# Nanobody variants against an OmpA-like domain

The target was an OmpA-like domain-containing protein from Alphaproteobacteria.

Target sequence: MFRRYPLLIALSVGLALATSVGAQQTNADTLKIYFQTGSAGISSDGRGTLDQAARLFRDGNPIVMIVAGGADTVGKPDYNLRLSIWRAQAVADGLVERGIPVDRLQVLGRGTSELAVETDDGIAKRENRVVEISWR

Starting nanobody, numbered sequentially rather than by an antibody scheme: EVQLLESGGGEVQPGGSLRLSCAASGFTFKIYGMSWYRQAPGKQREWVSVIMRGGATAYAESVKGRFTISRDNAKNTLYLQMSSLRAEDTAVYYCAKYGPNVVDDPGYWGQGTLVTVKP

This is the structural model for those sequences.
């Protein structure tokens, strides 16, 4: 989660273990939906994740859900930027269909600028063909 | 029926500014991503910018830093503020509404507005 610690070194030895339990932060941090190359189509697994996101919204009533699209490095940068936006929009549409108010969604596309897994150009990588859903 | 009506085009000197508008009707404007495309004479239509329903924006590299897309959901209007205009910006500019799951093929287009940057 955060690279920066407030008094970072002050996280005492004994208590540094607490965050690794991760039990508190795993599903509350992001949800992820993966895509085929060149596609913004949402799979059945992706629709399951949309259902999970909708349940989180109903239970937690977050101020906003953030829907951030990505692409792998196959193709030109402008194409991948547009593809990442289309993926994010498709996910946001799925969330709206599930009852999330459109005014509570922020949607963005990152293209290839914030890869989940760093690769050279021209590399197909499923982990980078992703939409991440987070909330506050 | 979906209607997209562009306006604000005209002639401008290099380095000048123009603001394009697109009046939208026939659909629920605020729930769709909207975009600008342009077509220079003899060239294929190219993407310029997009604004998502949540306000997120993206720009083609050739216009980044010079053009600003915005929307007013209360007025069902899309805008493109263009500044530092160059001769290569001369084109017919189109407002577009995206259809589902199609990256480079918006489902609906306006008739366009001509922007001419004169030397």
């Amino acid at each position: 989660m955060f690279r920066r610690y407030p008094l970072l070194i002050a996280l005492s030895v004994g208590l540094a273990l607490a965050t690794s339990v991760g039990a508190q932060q795993t599903n509350a941090d992001t949800l992820k939906i993966y895509f085929q190359t060149g596609s913004a189509g949402i799979s059945s697994d992706g629709r399951g994740t949309l259902d999970q996101a909708a349940r989180l919204f109903r239970d937690g009533n977050p101020i906003v859900m953030i829907v951030a699209g990505g692409a792998d490095t196959v193709g030109k940068p402008d194409y991948n930027l547009r593809l990442s936006i289309w993926r994010a929009q498709a996910v946001a549409d799925g969330l709206v269909e599930r009852g999330i108010p459109v005014d509570r969604l922020q949607v963005l596309g990152r293209g290839t600028s914030e890869l989940a897994v760093e690769t050279d150009d021209g590399i197909a990588k499923r982990e980078n063909r992703v939409v991440e859903i987070s909330w506050r | 029926e979906v209607q997209l009506l562009e306006s604000g085009g005209g002639e401008v000197q290099p380095g000048g500014s123009l603001r394009l508008s697109c009046a939208a009707s026939g659909f629920t404007f605020k729930i769709y991503g909207m975009s600008w495309y342009r077509q220079a004479p003899g060239k294929q239509r190219e993407w310029v910018s997009v604004i998502m329903r949540g306000g997120a924006t993206a720009y083609a590299e050739s216009v980044k830093g010079r053009f600003t897309i915005s929307r007013d959901n209360a007025k069902n209007t899309l805008y493109l503020q263009m500044s530092s205009l160059r001769a290569e910006d001369t084109a017919v500019y189109y407002c577009a509404k995206y259809g589902p799951n199609v990256v480079d093929d918006p489902g609906y287009w306006g008739q366009g507005t001509l922007v001419t940057v004169k030397p």

All structures and binding outcomes here were computed predictions about the interface, and none was checked by experiment.

## The CDR loops and the target helix

The binder replacement Tyr98→Ile, in CDR3, was predicted to bind worse than the starting design. Tyr98 had rested against Trp86, on a target helix, and with isoleucine the model could not place the binder reliably. A flat aromatic ring probably suited the broad face of tryptophan better than a short, branched side chain did.

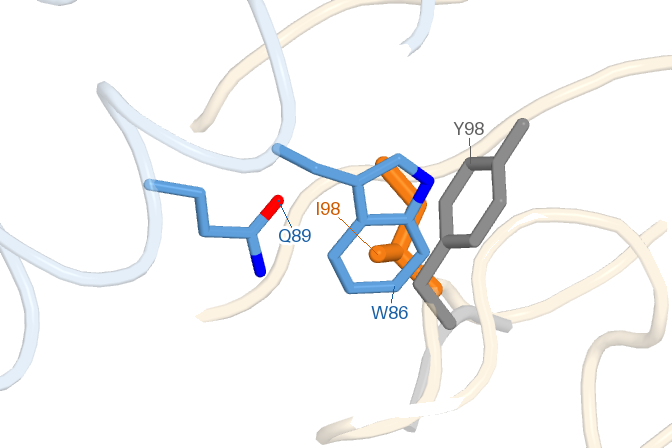
Tyr98→Ile laid onto the earlier pose near target Trp86 and Gln89, with the old side chain gray, the new one orange and target residues blue. Throughout, dashed lines are the polar contacts of just the one model drawn; the text counts only contacts that most of the models share.

Arg53→Tyr, in CDR2, left predicted binding about the same and was not kept. Arginine had formed a salt bridge with target Asp93, hydrogen-bonded to the backbone of target Ala92 and touched target Val102. Tyrosine lay against the target's Gln89, Ala92, Val96, Val102 and Leu105 and hydrogen-bonded to its backbone at Ala92 and Asp93, while binder Ala58 lost contact with target Leu81. Wider packing and backbone bonds may have made up for the missing charge pair.

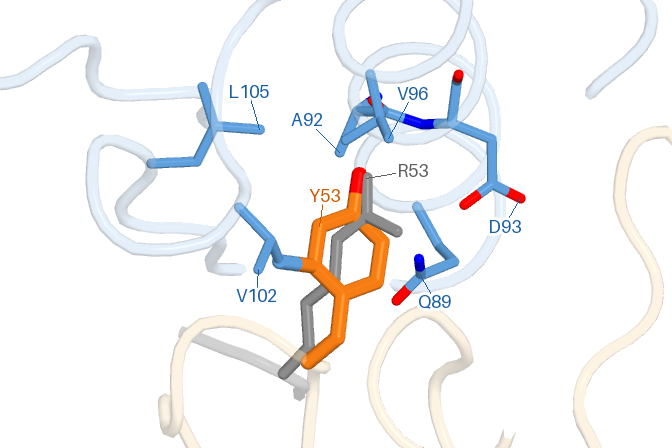
Arg53→Tyr with target Gln89, Ala92, Asp93, Val96, Val102 and Leu105.

By the model, the CDR2 mutant Gly54→Glu was less likely to bind. Glycine had made no consistent target contact, and the mutant had no dependable pose, so contacts did not explain the loss. The loop may have needed glycine's backbone freedom, or tolerated a negative charge poorly.

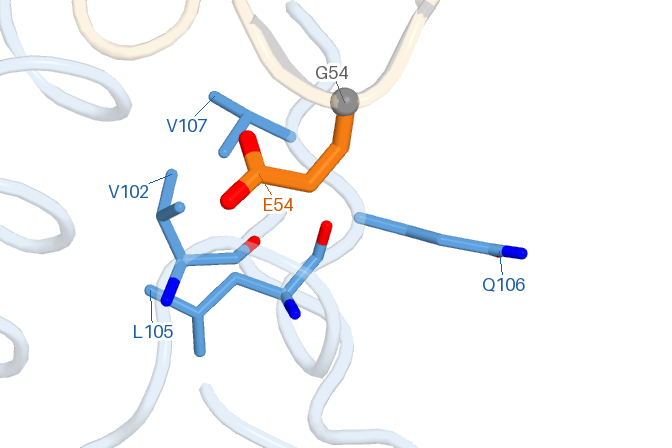
Gly54→Glu laid onto the earlier pose near target Val102, Leu105, Gln106 and Val107.

With Gly107→Asp in CDR3, the nanobody was predicted to bind far better, and this became the best design so far. Neither residue touched the target steadily, leaving the gain without a direct explanation. Aspartate restricts the backbone more than glycine and adds a charge, so an effect on loop shape or electrostatics was possible. Every later mutant carried Asp107.

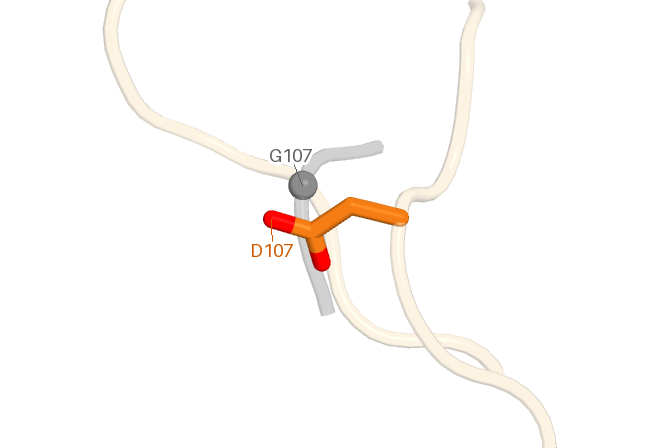
Gly107→Asp in the binder, with no target residue near enough to draw.

Arg53→Gln was predicted to bind worse than the best design so far. In that design, binder Arg53 lay against target Gln89 and paired with target Asp93, whereas glutamine only grazed them. Being shorter and neutral, it apparently gave up the salt bridge without the compensating contacts that tyrosine had made.

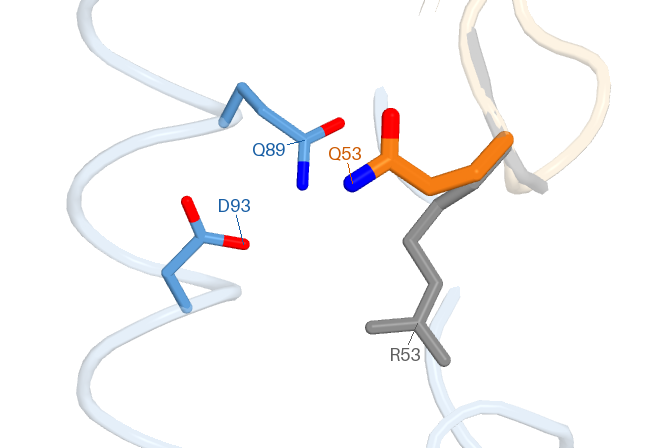
Arg53→Gln near target Gln89 and Asp93, with the old binder laid onto the new pose.

## CDR3 around target Trp86

The model rated Val103→Met, in CDR3, far less likely to bind. Valine had sat against target Trp86, and no trustworthy pose emerged with methionine. The longer, more flexible side chain may have been hard to fit there, although it too was hydrophobic.

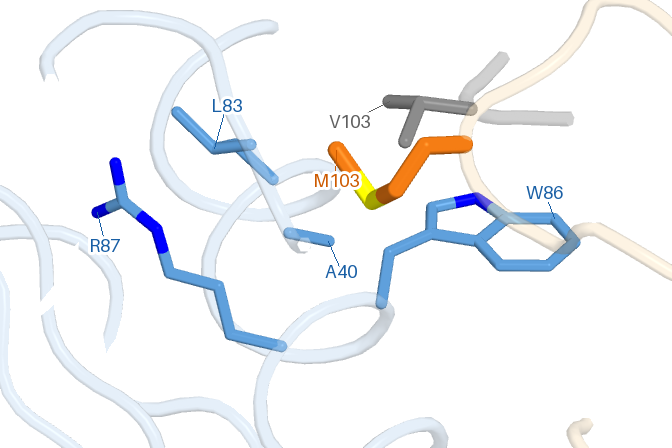
Val103→Met laid onto the earlier pose near target Ala40, Leu83, Trp86 and Arg87.

Val103→Ala was predicted to bind about as well as the best design so far, and valine stayed. Alanine traded the contact with target Trp86 for target Tyr79 and Leu83, and its backbone hydrogen-bonded to target Arg82. Binder Tyr98 moved from Trp86 to Arg82, binder Asn101 met Trp86, and binder Trp47 reached target Leu81. The salt bridge from binder Asp104 to Arg82 disappeared. The interface seemed to absorb a smaller side chain by redistributing its contacts.

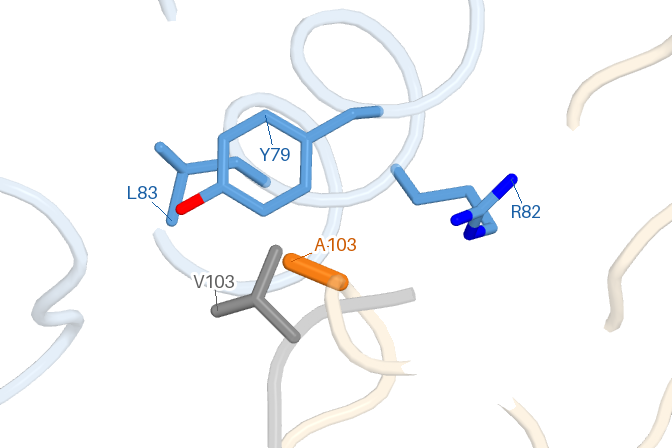
Val103→Ala near target Tyr79, Arg82 and Leu83, with the old binder laid onto the new pose.

For Tyr98→His, the prediction was much worse binding. Tyrosine's contact with target Trp86 again gave way to an uncertain pose. Histidine is aromatic but smaller and more polar, so a ring alone appeared insufficient. Together with the isoleucine result, this suggested a need for tyrosine's particular size and shape.

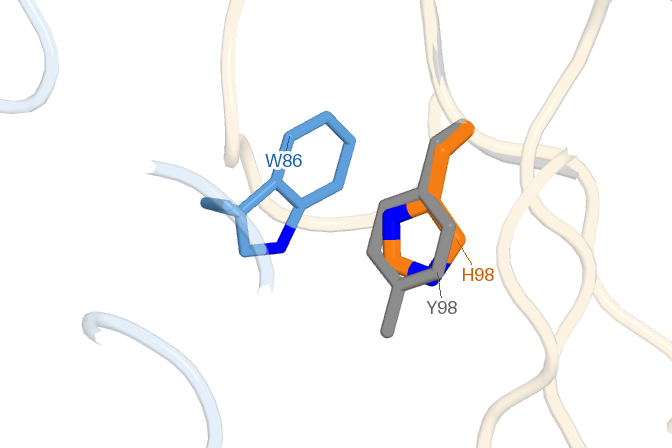
Tyr98→His laid onto the earlier pose beside target Trp86.

Val103→Leu made the nanobody less likely to bind, according to the model. Where valine had touched target Trp86, leucine also reached target Tyr79, Arg82 and Leu83, and the binder shifted. Binder Trp47 gained target Leu81, binder Ala58 gained target Ile85, and the backbone of binder Val102 hydrogen-bonded to Arg82. However, binder Arg53 left target Gln89, binder Tyr98 left Trp86, and binder Asp104 lost its salt bridge.

The alanine mutant had shared those last two losses at no apparent cost, so they were unlikely to be the whole cause. A size limit fitted all three replacements better: side chains larger than valine seemed to disturb the binder's seating, even when they touched more of the target.

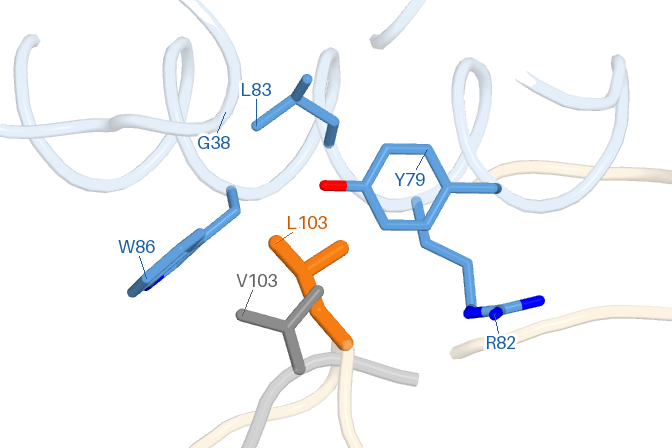
Val103→Leu near target Tyr79, Arg82, Leu83 and Trp86, with the old binder laid onto the new pose.

## Small side chains across the loops

Gly99→Asp, in CDR3, was predicted to bind better and joined Asp107 in the best design so far. Both glycine and aspartate merely brushed target Trp86, so no new contact accounted for the improvement. Aspartate might have favored a useful loop conformation next to binder Tyr98.

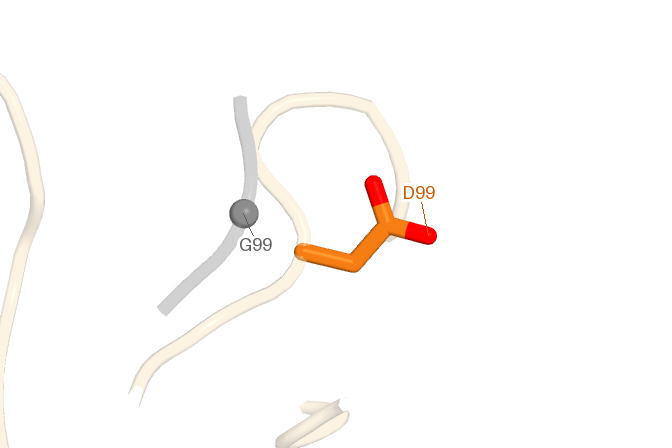
Gly99→Asp in the binder, with no target residue close enough to show.

The CDR2 mutant Ala56→Gln was far less likely to bind, by the model. Both side chains rested on Val107 in a target strand, so the contacts gave no clear reason. One possibility was that this spot suited a small nonpolar group, and that glutamine's larger, polar side chain was costly to accommodate.

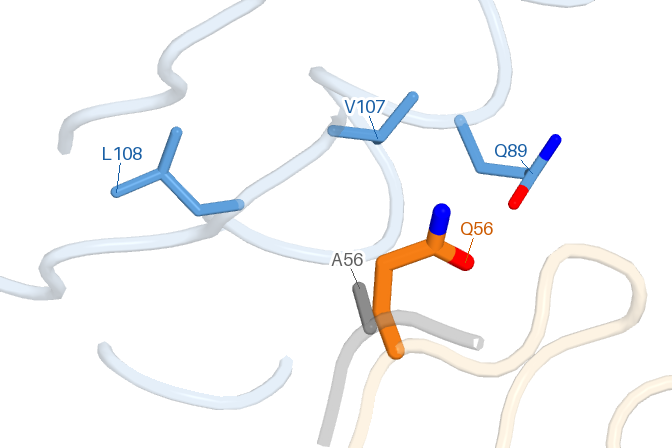
Ala56→Gln with target Gln89, Val107 and Leu108.

Predicted binding was far worse with Asp99→Ile. Aspartate's faint contact with target Trp86 vanished, isoleucine found no steady partner, and the binder changed position. A bulky, branched hydrophobic residue may have reshaped CDR3, consistent with position 99 acting mainly through the loop. Asp99 was retained.

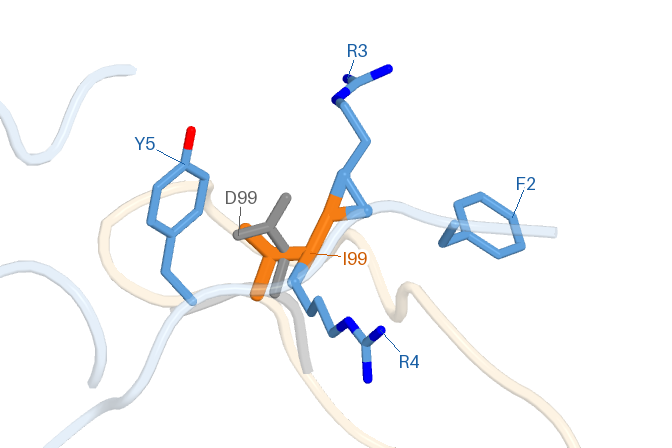
Asp99→Ile near target Phe2, Arg3, Arg4 and Tyr5, with the old binder laid onto the new pose.

In CDR1, Gly33→Ala made binding more likely in the model and was carried forward with both aspartates. Glycine had lacked a steady contact, whereas alanine packed against target Trp86. Framework Glu61 of the binder also gained a backbone hydrogen bond with target Asp78. The added methyl group plausibly filled a small gap beside the tryptophan ring.

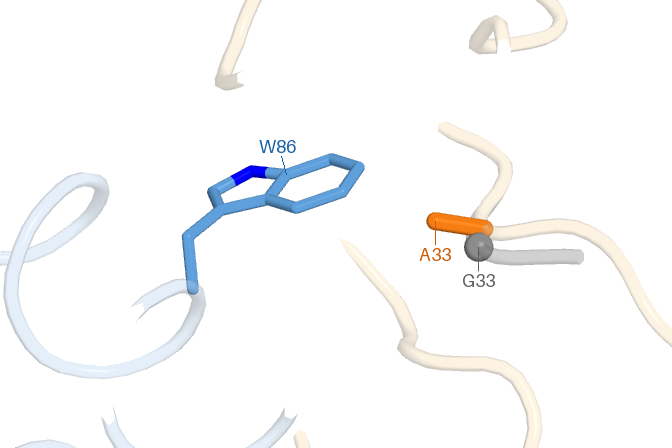
Gly33→Ala beside target Trp86.

## CDR2 beside target Gln89 and Asp93

Gly54→Asp was predicted to bind far worse than the best design so far. Glycine had only skimmed target Gln89, and aspartate skimmed both Gln89 and target Val107, a difference too small to explain the result. As with glutamate, lost backbone freedom or added negative charge could have been responsible. Because both replacements were acidic, these explanations could not be separated.

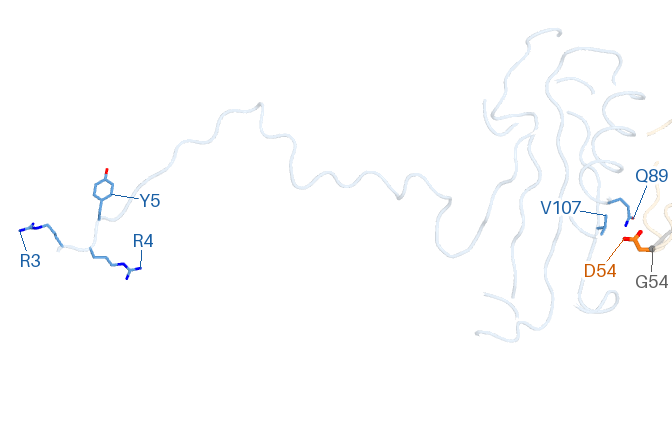
Gly54→Asp with target Arg3, Arg4, Tyr5, Gln89 and Val107.

The model judged Arg53→Leu much less likely to bind. Arginine's contact with target Gln89 and salt bridge to target Asp93 gave way to packing and a backbone-to-backbone hydrogen bond with target Val107. In the shifted pose, binder Ile31 and Ala33 made backbone hydrogen bonds to Gln89, and Ile31 touched target Val102. Meanwhile, binder Ala33 and Met52 lost target Trp86, and binder Trp47 lost target Asp78. Leucine's side chain could not pair with Asp93, and losing that anchor may have let the binder slide.

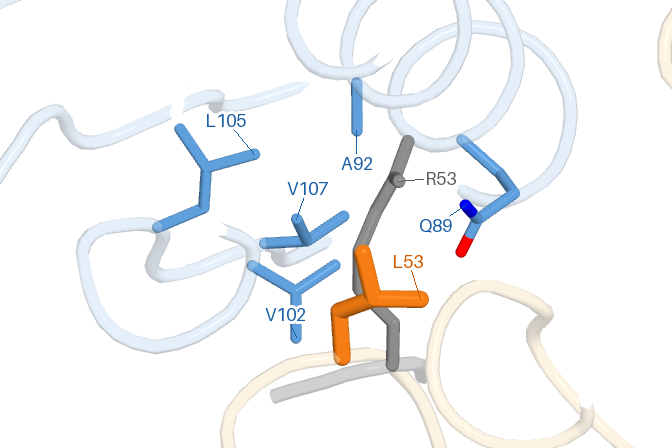
Arg53→Leu near target Gln89, Ala92, Val102, Leu105 and Val107, with the old binder laid onto the new pose.

Arg53→Met was also predicted to bind far worse. Methionine lay against target Ala92 in place of Gln89 and Asp93, the pose moved, and binder Glu61 lost its hydrogen bond with target Asp78. Methionine offers much of arginine's flexible reach without its charged tip, which suggested that length alone was not enough. Only tyrosine, tried in the starting design, had matched arginine, and it had kept a polar link to Asp93 through that residue's backbone.

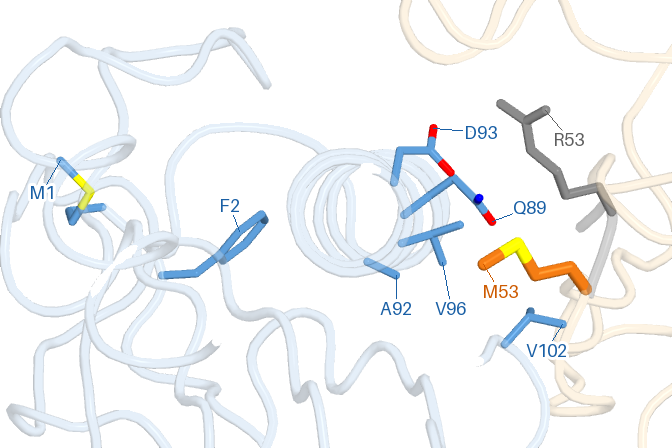
Arg53→Met with target residues including Gln89, Ala92, Asp93, Val96 and Val102.

## The whole interface

The best design overall was Gly33→Ala + Gly99→Asp + Gly107→Asp. It was predicted to bind far better than the start, and its interface was modelled with confidence.

Final sequence: EVQLLESGGGEVQPGGSLRLSCAASGFTFKIYAMSWYRQAPGKQREWVSVIMRGGATAYAESVKGRFTISRDNAKNTLYLQMSSLRAEDTAVYYCAKYDPNVVDDPDYWGQGTLVTVKP

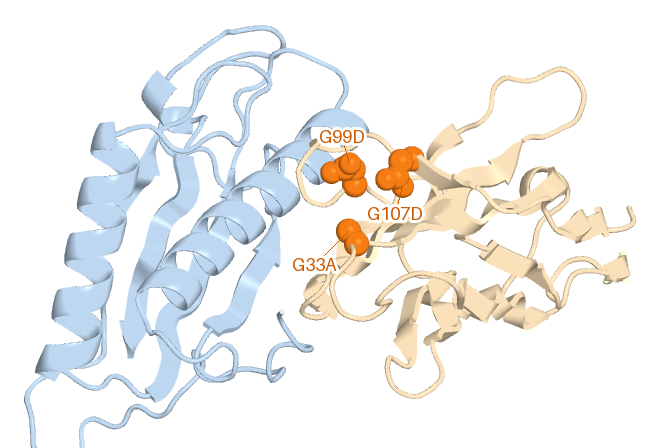
The final complex, with the target pale blue, the binder pale orange and the side chains that differ from the start as orange spheres.

The predictions favored a binder that closely surrounded target Trp86, here with Ala33, Met52, Tyr98, Val103 and Asp104. Within that group, they preferred alanine to glycine at 33, tyrosine at 98, and a side chain no larger than valine at 103. Two salt bridges flanked this patch, from binder Arg53 to target Asp93 and from binder Asp104 to target Arg82, although one mutant lost the latter without a predicted penalty. Binder Trp47, Ala56 and Ala58 extended the packing across the target's Asp78, Leu81, Arg82, Ile85 and Val107.

The model also favored aspartate at binder positions 99 and 107 and glycine at 54, despite their having little or no target contact. The binder replacements it disfavored were glutamine, leucine or methionine at 53, an acidic residue at 54, glutamine at 56, isoleucine or histidine at 98, isoleucine at 99, and leucine or methionine at 103.